Shaping a nanobody interface against a bacterial acyltransferase

The target, an acyltransferase from Pseudomonadota or possibly one domain of it: TNVRHADVSLGKQVIVGSGSVILPGIKLYDGAAIGALSMVTKNCDAFGVYLGAPAKKIKERKRDLLNLELEIKN

The starting binder, a nanobody (VHH): DVQLVESGGGLVQPGGSLRLSCAASGDISNILADGWYRQAPGKQRELVATIFDDGSTQYADSVKGRFTISRDNAKNTVYLQMNSLRPEDTAVYYCNAFKEISDESDYMYWGQGTLVTVSS

Predicted complex (target, then binder):
Amino acid sequence: TNVRHADVSLGKQVIVGSGSVILPGIKLYDGAAIGALSMVTKNCDAFGVYLGAPAKKIKERKRDLLNLELEIKN
Amino acid sequence: DVQLVESGGGLVQPGGSLRLSCAASGDISNILADGWYRQAPGKQRELVATIFDDGSTQYADSVKGRFTISRDNAKNTVYLQMNSLRPEDTAVYYCNAFKEISDESDYMYWGQGTLVTVSS
Repeated sequence: TNVRHADVSLGKQVIVGSGSVILPGIKLYDGAAIGALSMVTKNCDAFGVYLGAPAKKIKERKRDLLNLELEIKN
Repeated sequence: DVQLVESGGGLVQPGGSLRLSCAASGDISNILADGWYRQAPGKQRELVATIFDDGSTQYADSVKGRFTISRDNAKNTVYLQMNSLRPEDTAVYYCNAFKEISDESDYMYWGQGTLVTVSS
């Protein structure tokens, strides 16, 4: 019987917005940020900002930021 | 800050059409994406459609072929054309704007919602 494992891996300073779904086996590299209600179907580049279903990279942040921030106003 | 005001909701029979509008005002610079979401009673809010600043669009599978998102930059207004409406499309529809505040900070702004009821 074959058993398959599909862990989700999160780097440092990763922000995942409320209600987002990350598919099994996906890696979110350091500094990645995911907007609310997104579906992440591919690995997210370091310091990339993603939004949508499927999540699309819409911006890249500077690598030397001390604190990465994604604020969501209702 | 960005203010979003939805309009165009109402009561419509199955198979009918409605066009929702989302007028944006305030500091509307650097909006990277606009979207429509909906929430039916007792359910979680779900993404319906997104239009990105490059003009590309995405749709939920449940609405593909029936709904169309578009943007009029001169009017700062995003539209959702809803055709072939079904009772399961009944929900409060919310527009959303994803805005870059700085290199380090982004915000998602929401409207107050407009009710769409599809009922015979």

The site combines a hydrophobic patch, formed by target V49, L51 and I58, with the positive charges of target K56, K59, R61 and K62. The starting nanobody covers the patch with L32 in CDR1, F52 in CDR2, and F98 and M108 in CDR3. Its D54, E100, D103 and D106 pair with the charges, while its framework rests against target L37 and G52.

Residues belong to the binder unless marked as the target's, and numbering runs sequentially along each chain, with no antibody scheme. All structures here are predicted, and every change in binding is a computer model's estimate rather than a measurement. Each variant is built on and compared with the current lead, initially the starting nanobody.

1. What does D54W/Q58L/F98Y do to binding? It is expected to hurt badly. In the current lead, D54 forms a salt bridge with target K56, Q58 hydrogen-bonds to the backbone of target A53 and P54, and F98 lies on the hydrophobic patch. The variant cannot be placed reliably on the target. Removing polar partners or adding a hydroxyl to the patch could each be responsible.

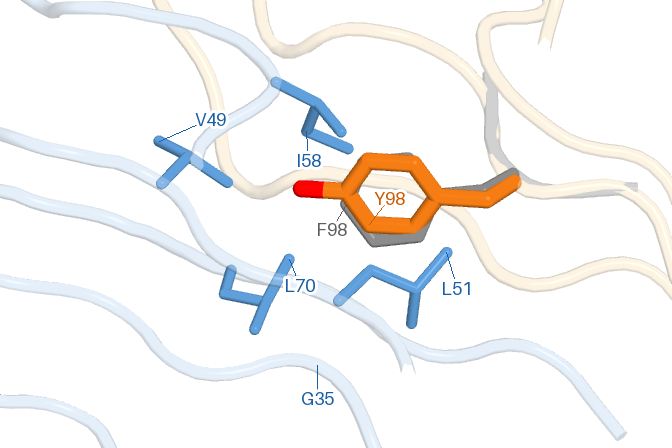
F98Y, overlaid on the earlier pose near target V49, L51 and I58, with the old side chain gray, the new one orange and target residues blue. Here and below, any dashes link polar atoms that lie close in one sampled model; some don't hold up in repeat predictions, and the text doesn't count them.

2. How does E104K/S105Y in CDR3 fare? The pair is expected to help, and it becomes the current lead. E104 bonds through its backbone to target R61 and touches target L65, whereas K104 makes a backbone hydrogen bond with target E69. S105 only grazes target K59 and R61, but Y105 lies against target E69 and E71, hydrogen-bonding to the latter. A positive charge may suit this acidic strand, though neither mutation is made alone here.

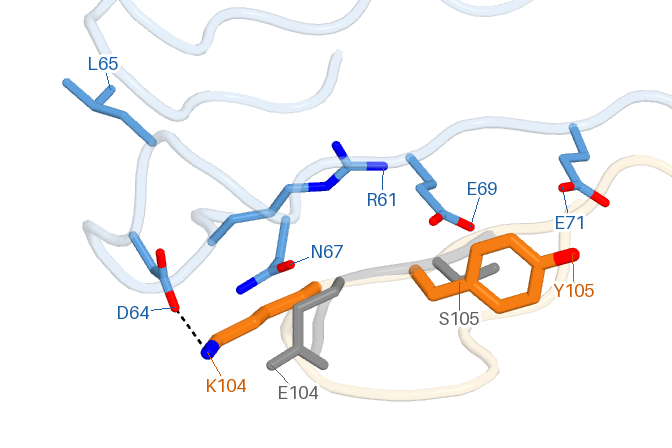
E104K/S105Y beside target R61, D64, L65, E69 and E71.

3. What follows from L32Y/M108N? These mutations are expected to hurt severely. L32 sits against target I58 and K59. In the current lead, M108 nestles against target G35, A36 and I72 while its backbone pairs with target E71 and K73. No dependable pose emerges, perhaps because tyrosine is too bulky or asparagine too short and polar.

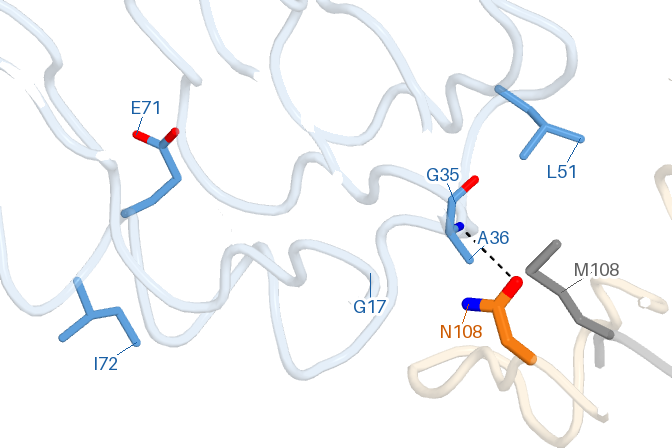
M108N among target G35, A36, L51, E71 and I72.

4. Does Q58L/Y109D change the picture? It is expected to hurt a great deal, leaving the binding arrangement uncertain. Leucine cannot reproduce the hydrogen bonds from Q58 to the backbone of target A53 and P54. Y109 has no consistent contact at this stage. Both variants carrying Q58L fare poorly, which casts suspicion on it without isolating it.

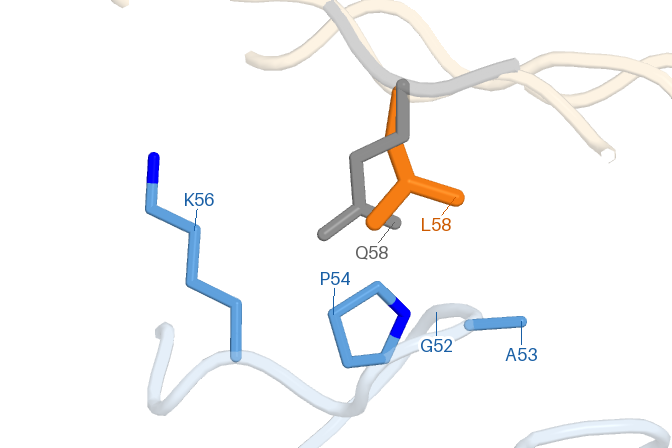
Q58L, overlaid on the earlier pose, with target G52, A53, P54 and K56.

5. What about L32S/A33I/M108I? Predicted binding is hurt sharply, and the model finds no convincing placement. Serine offers target I58 less nonpolar surface than L32 does, and isoleucine adds bulk where A33 just brushes target L51. At 108, a branched side chain may fit target G35 and A36 less well than flexible methionine. The three effects cannot be separated.

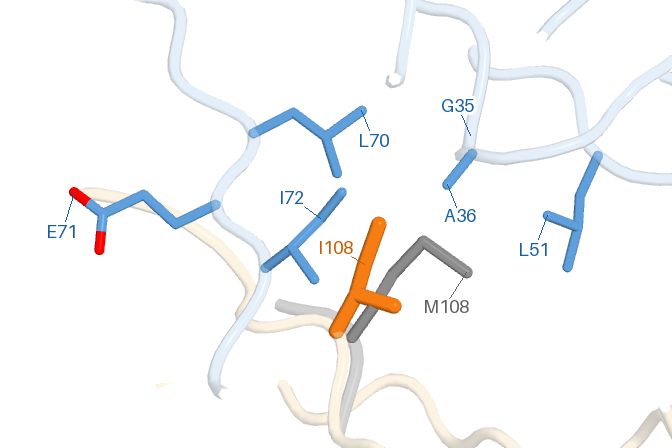
M108I, overlaid on the earlier pose, near target G35, A36, L51 and I72.

6. What happens with M108A alone? This mutation is expected to hurt greatly, and no reliable complex is predicted. Alanine could in principle keep the backbone hydrogen bonds to target E71 and K73. The likely loss is therefore the methionine side chain, which fills the space against target G35, A36 and I72.

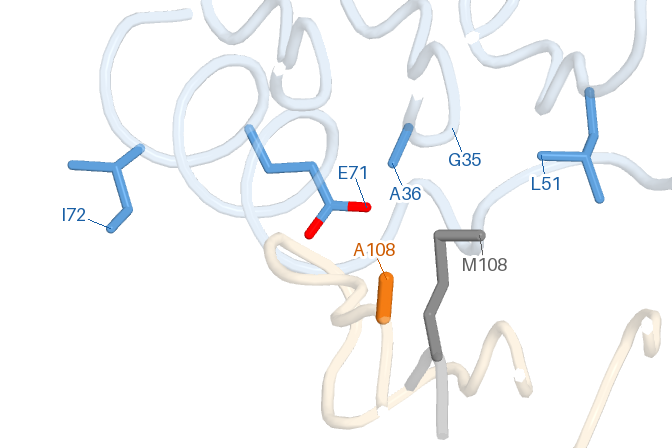
M108A with target G35, A36, L51, E71 and I72.

7. How does F52Y/D53S/Y107R compare? It is expected to help, so all three mutations enter the current lead. Y52 keeps the ring's contact with target K56 and I58 and adds a hydrogen bond to the backbone of target L51, while Q58 settles against target P54. Position 53 makes no stable contact before or after, and R107 gives up the contact Y107 has with target E71 and K73. The hydroxyl of Y52 is a plausible but unproven source of the gain.

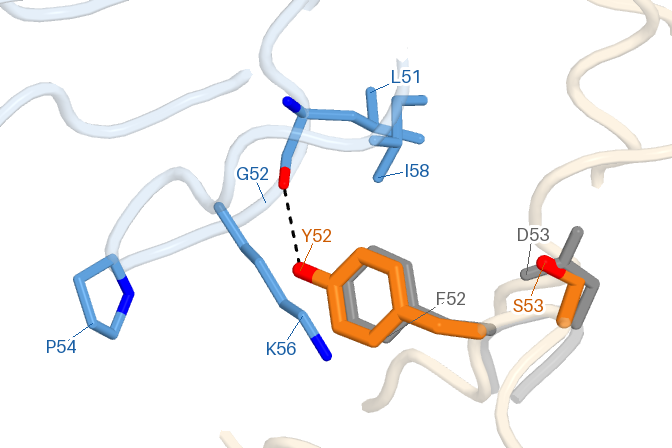
F52Y/D53S near target L51, G52, P54, K56 and I58.

8. What is the effect of F98Y/D106Y? The pair is expected to hurt heavily. Y98 stays on the hydrophobic patch and also reaches target G35. Y106 touches target A33, V49 and R61 but lacks the salt bridges from D106 to target K59 and R61. The backbone bonds from S102 and D103 to target K59 also vanish, as does the packing of Q58 against target P54. The new ring contacts seem a poor exchange for this polar network, though Y98 may share the blame.

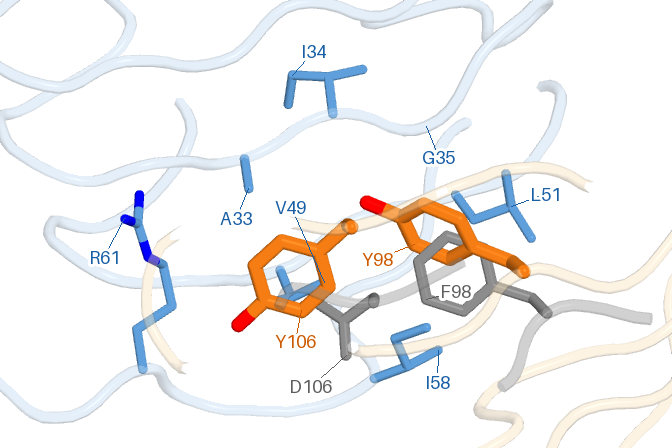
F98Y/D106Y among target A33, G35, V49, L51, I58 and R61.

9. Where does Y52F/S102V/D103N lead? It is expected to hurt substantially, with no trustworthy pose. Phenylalanine lacks the hydroxyl that bonds to target L51, although earlier leads dock without it. S102 and D103 hold target K59 through their backbones, and D103 also engages target R61 and K62. A branched valine and a lost negative charge may unsettle this part of CDR3.

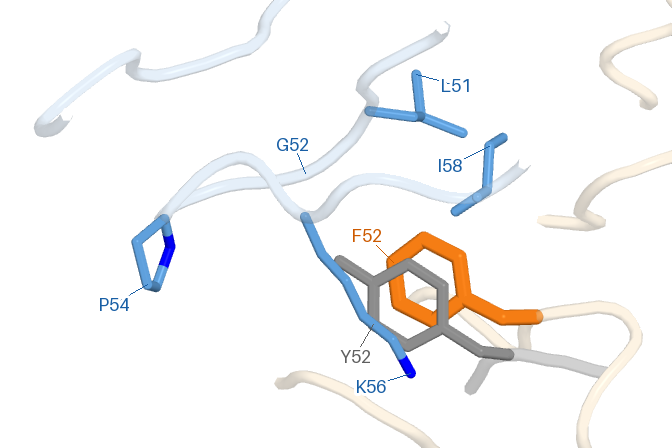
Y52F beside target L51, K56 and I58.

10. How does the interface respond to E100Y? This single mutation is expected to hurt severely. E100 lies along target K59 and forms a salt bridge with it, whereas the tyrosine variant has no well-defined position on the target. The charge pair probably matters, though the ring's bulk could also interfere.

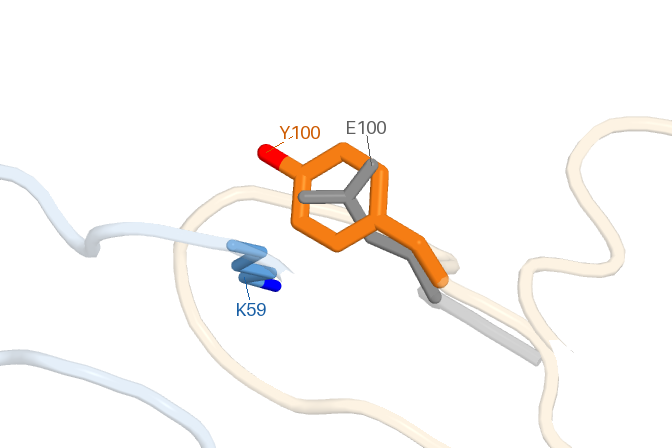
E100Y, overlaid on the earlier pose, next to target K59.

11. What comes of L32N/F98G/Y105R? Together they are expected to hurt badly, and the docking becomes uncertain. Glycine removes the ring that covers target V49, L51 and I58, and asparagine puts a polar group at the edge of that patch. Y105 by now only skims target R61, which an arginine might repel. Lost hydrophobic cover is a reasonable, if unisolated, explanation.

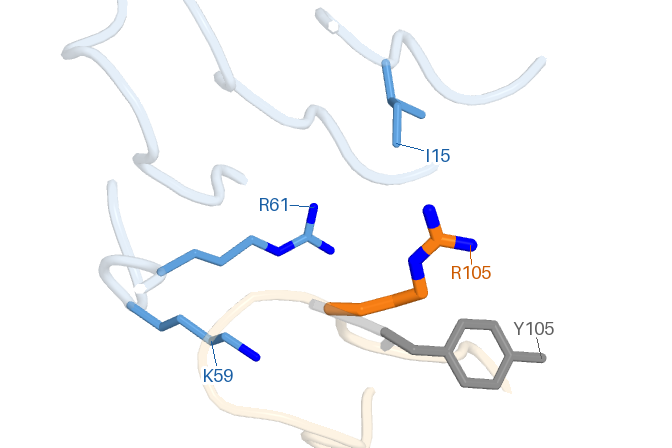
Y105R, overlaid on the earlier pose, with target I15, K59 and R61.

12. Does L32S/D103T/Y105F make a difference? It is expected to hurt greatly, and no credible pose results. Serine shortens the side chain that meets target I58 and K59, while threonine removes the negative charge beside target R61 and K62. Because Y105 makes so little contact, the loss of its hydroxyl seems the least likely cause.

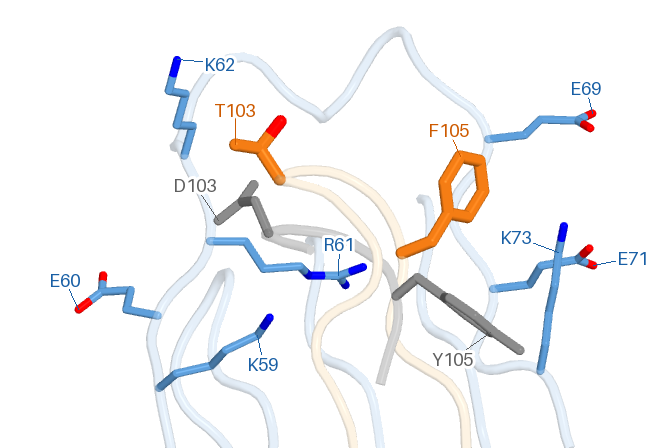
D103T/Y105F near target K59, R61, K62, E69 and E71.

13. What does D106V do by itself? It is expected to hurt a great deal. D106 rests on target K59 and forms salt bridges with target K59 and R61. With valine, the nanobody cannot be confidently positioned. As the earlier tyrosine variant also suggests, an uncharged side chain appears to be a poor substitute for a carboxylate between these basic residues.

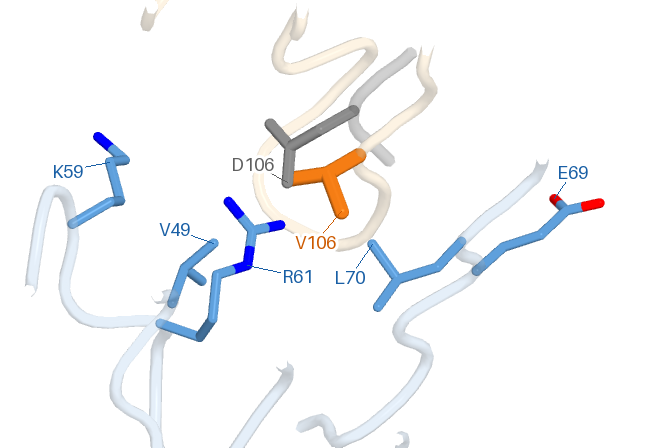
D106V among target V49, K59, R61, E69 and L70.

14. And Y105S? Restoring the original serine is expected to help, and this variant becomes the current lead. Where Y105 hardly reaches target R61, S105 hydrogen-bonds to target E69. D103 gains a backbone pairing with target K62, which K104 now touches too. In exchange, D103 loses its bond to target K59 and its packing against target R61, and Q58 its packing against target P54. A small polar residue may let the loop settle more favorably.

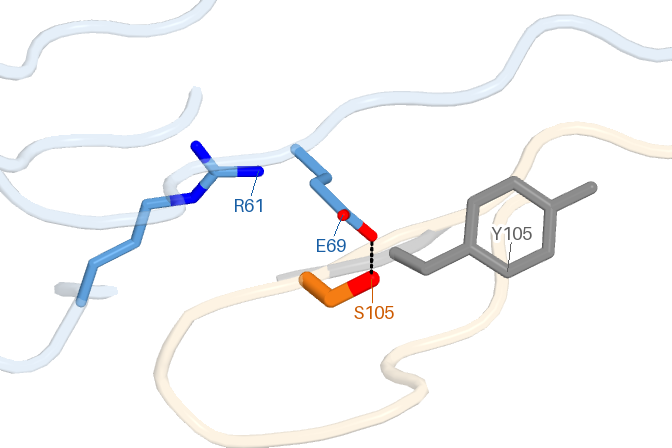
Y105S with target R61 and E69.

15. How does L32I/S105K turn out? It is expected to hurt sharply. I32 touches target I58 and K59 just as leucine does. K105 replaces the serine's hydrogen bond with salt bridges to target E69 and E71, and Q58 regains its packing against target P54. These contacts look favorable and do not explain the result.

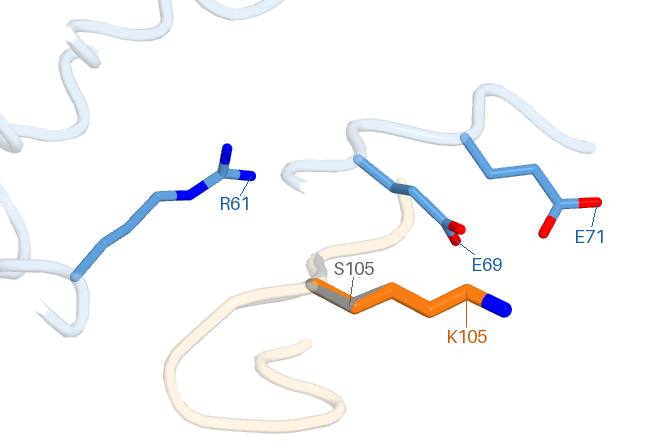
S105K beside target R61, E69 and E71.

16. What is predicted for D54T/R107G/Y109F? The combination is expected to hurt heavily, with no secure placement. Threonine forfeits the salt bridge from D54 to target K56. In the current lead, R107 now pairs with target E71, despite lying against the like-charged target K73, which Y109 also touches. Glycine removes that pairing and may loosen the loop, so either lost charge could contribute.

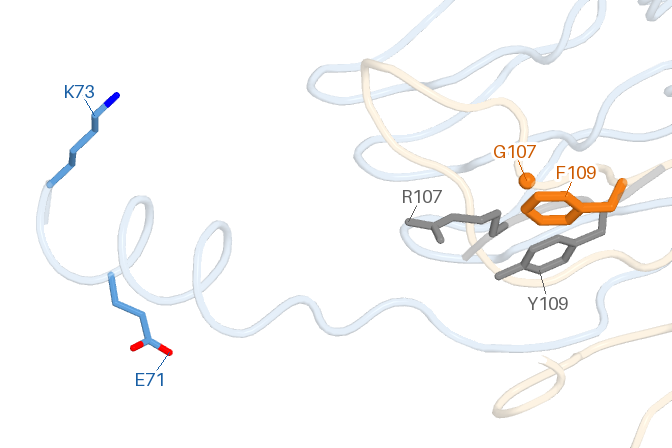
R107G/Y109F next to target E71 and K73.

17. What does Y52N/R107Y bring? Predicted binding is hurt severely, and the pose is unresolved. Asparagine lacks the ring that lies against target K56 and I58, and may be too short to reach the backbone of target L51. Tyrosine at 107 cannot form the salt bridge to target E71, but earlier leads tolerate it, making position 52 the likelier cause.

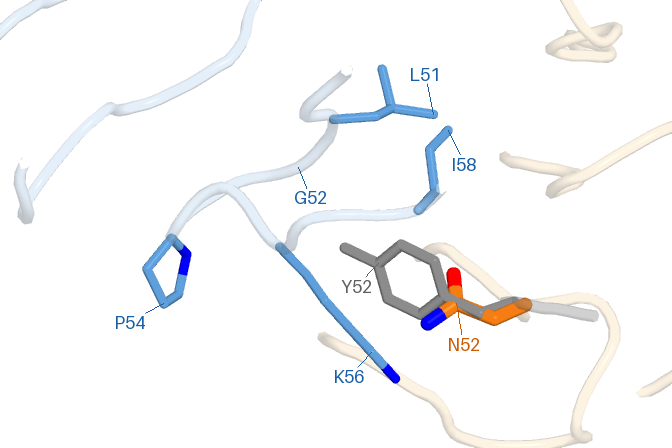
Y52N, overlaid on the earlier pose, near target L51, K56 and I58.

18. How does K104Y/S105L perform? It is expected to hurt badly. K104 lies against target K62, D64 and L68, forms a salt bridge with target D64, and bonds to the backbone of target L66 and E69. Y104 merely brushes target R61, and L105 loses the serine's bond to target E69. S102, D103 and M108 also lose contacts with target K59, K62 and G35 respectively, suggesting a disturbance that spreads along CDR3.

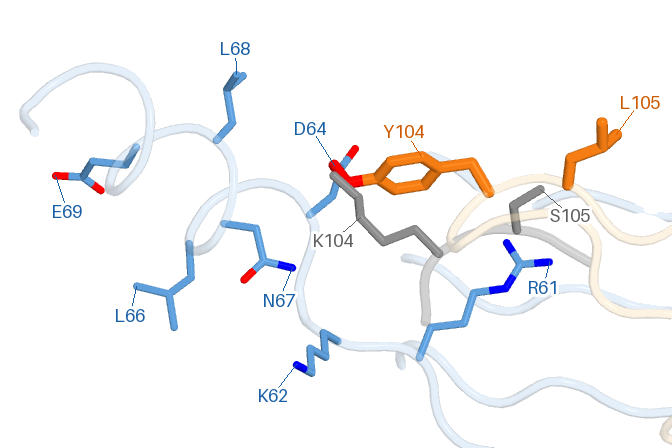
K104Y/S105L among target R61, K62, D64, L66, L68 and E69.

The best design overall is variant 14, which differs from the start by F52Y/D53S/E104K/Y107R. It is predicted to bind far better than the starting nanobody, with moderate confidence in its modelled interface.

Its sequence: DVQLVESGGGLVQPGGSLRLSCAASGDISNILADGWYRQAPGKQRELVATIYSDGSTQYADSVKGRFTISRDNAKNTVYLQMNSLRPEDTAVYYCNAFKEISDKSDRMYWGQGTLVTVSS

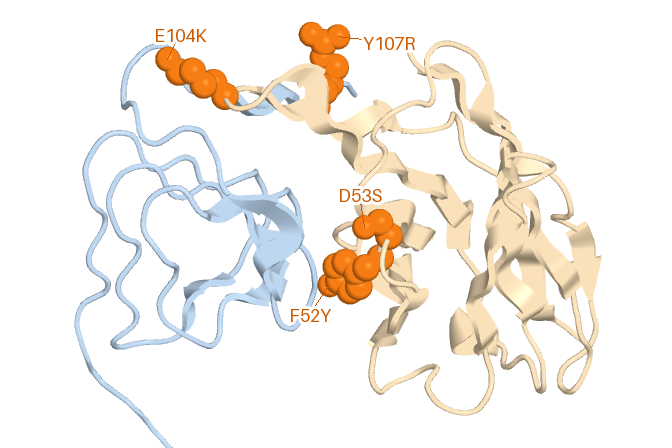
The whole final complex, with the target pale blue, the binder pale orange and the side chains that differ from the start as orange spheres.

Against this target, the predictions favor large nonpolar side chains on and around the hydrophobic patch: L32 at target I58, F98 over target V49, L51 and I58, and M108 against target G35, A36 and I72. Position 52 appears to want an aromatic ring, with tyrosine adding a bond to the target's backbone.

Around that core they favor complementary charges and hydrogen bonds: E100 and D106 facing the basic stretch at target K59 and R61, D54 at target K56, D103 by target K62, and Q58 along the backbone of target A53 and P54. The target's acidic residues take different partners, with K104 meeting target D64, a small polar S105 meeting target E69, and R107 meeting target E71. Meanwhile, the CDR3 backbone pairs with the target's from E69 to K73.

Single mutations support E100, S105, D106 and M108 directly, while the other preferences rest on contacts and combined changes. The predictions argue against trimming the hydrophobic side chains, neutralizing the acids that face the target's positive charges, or placing bulky residues at 105. They also caution that an added salt bridge does not by itself signal a better design.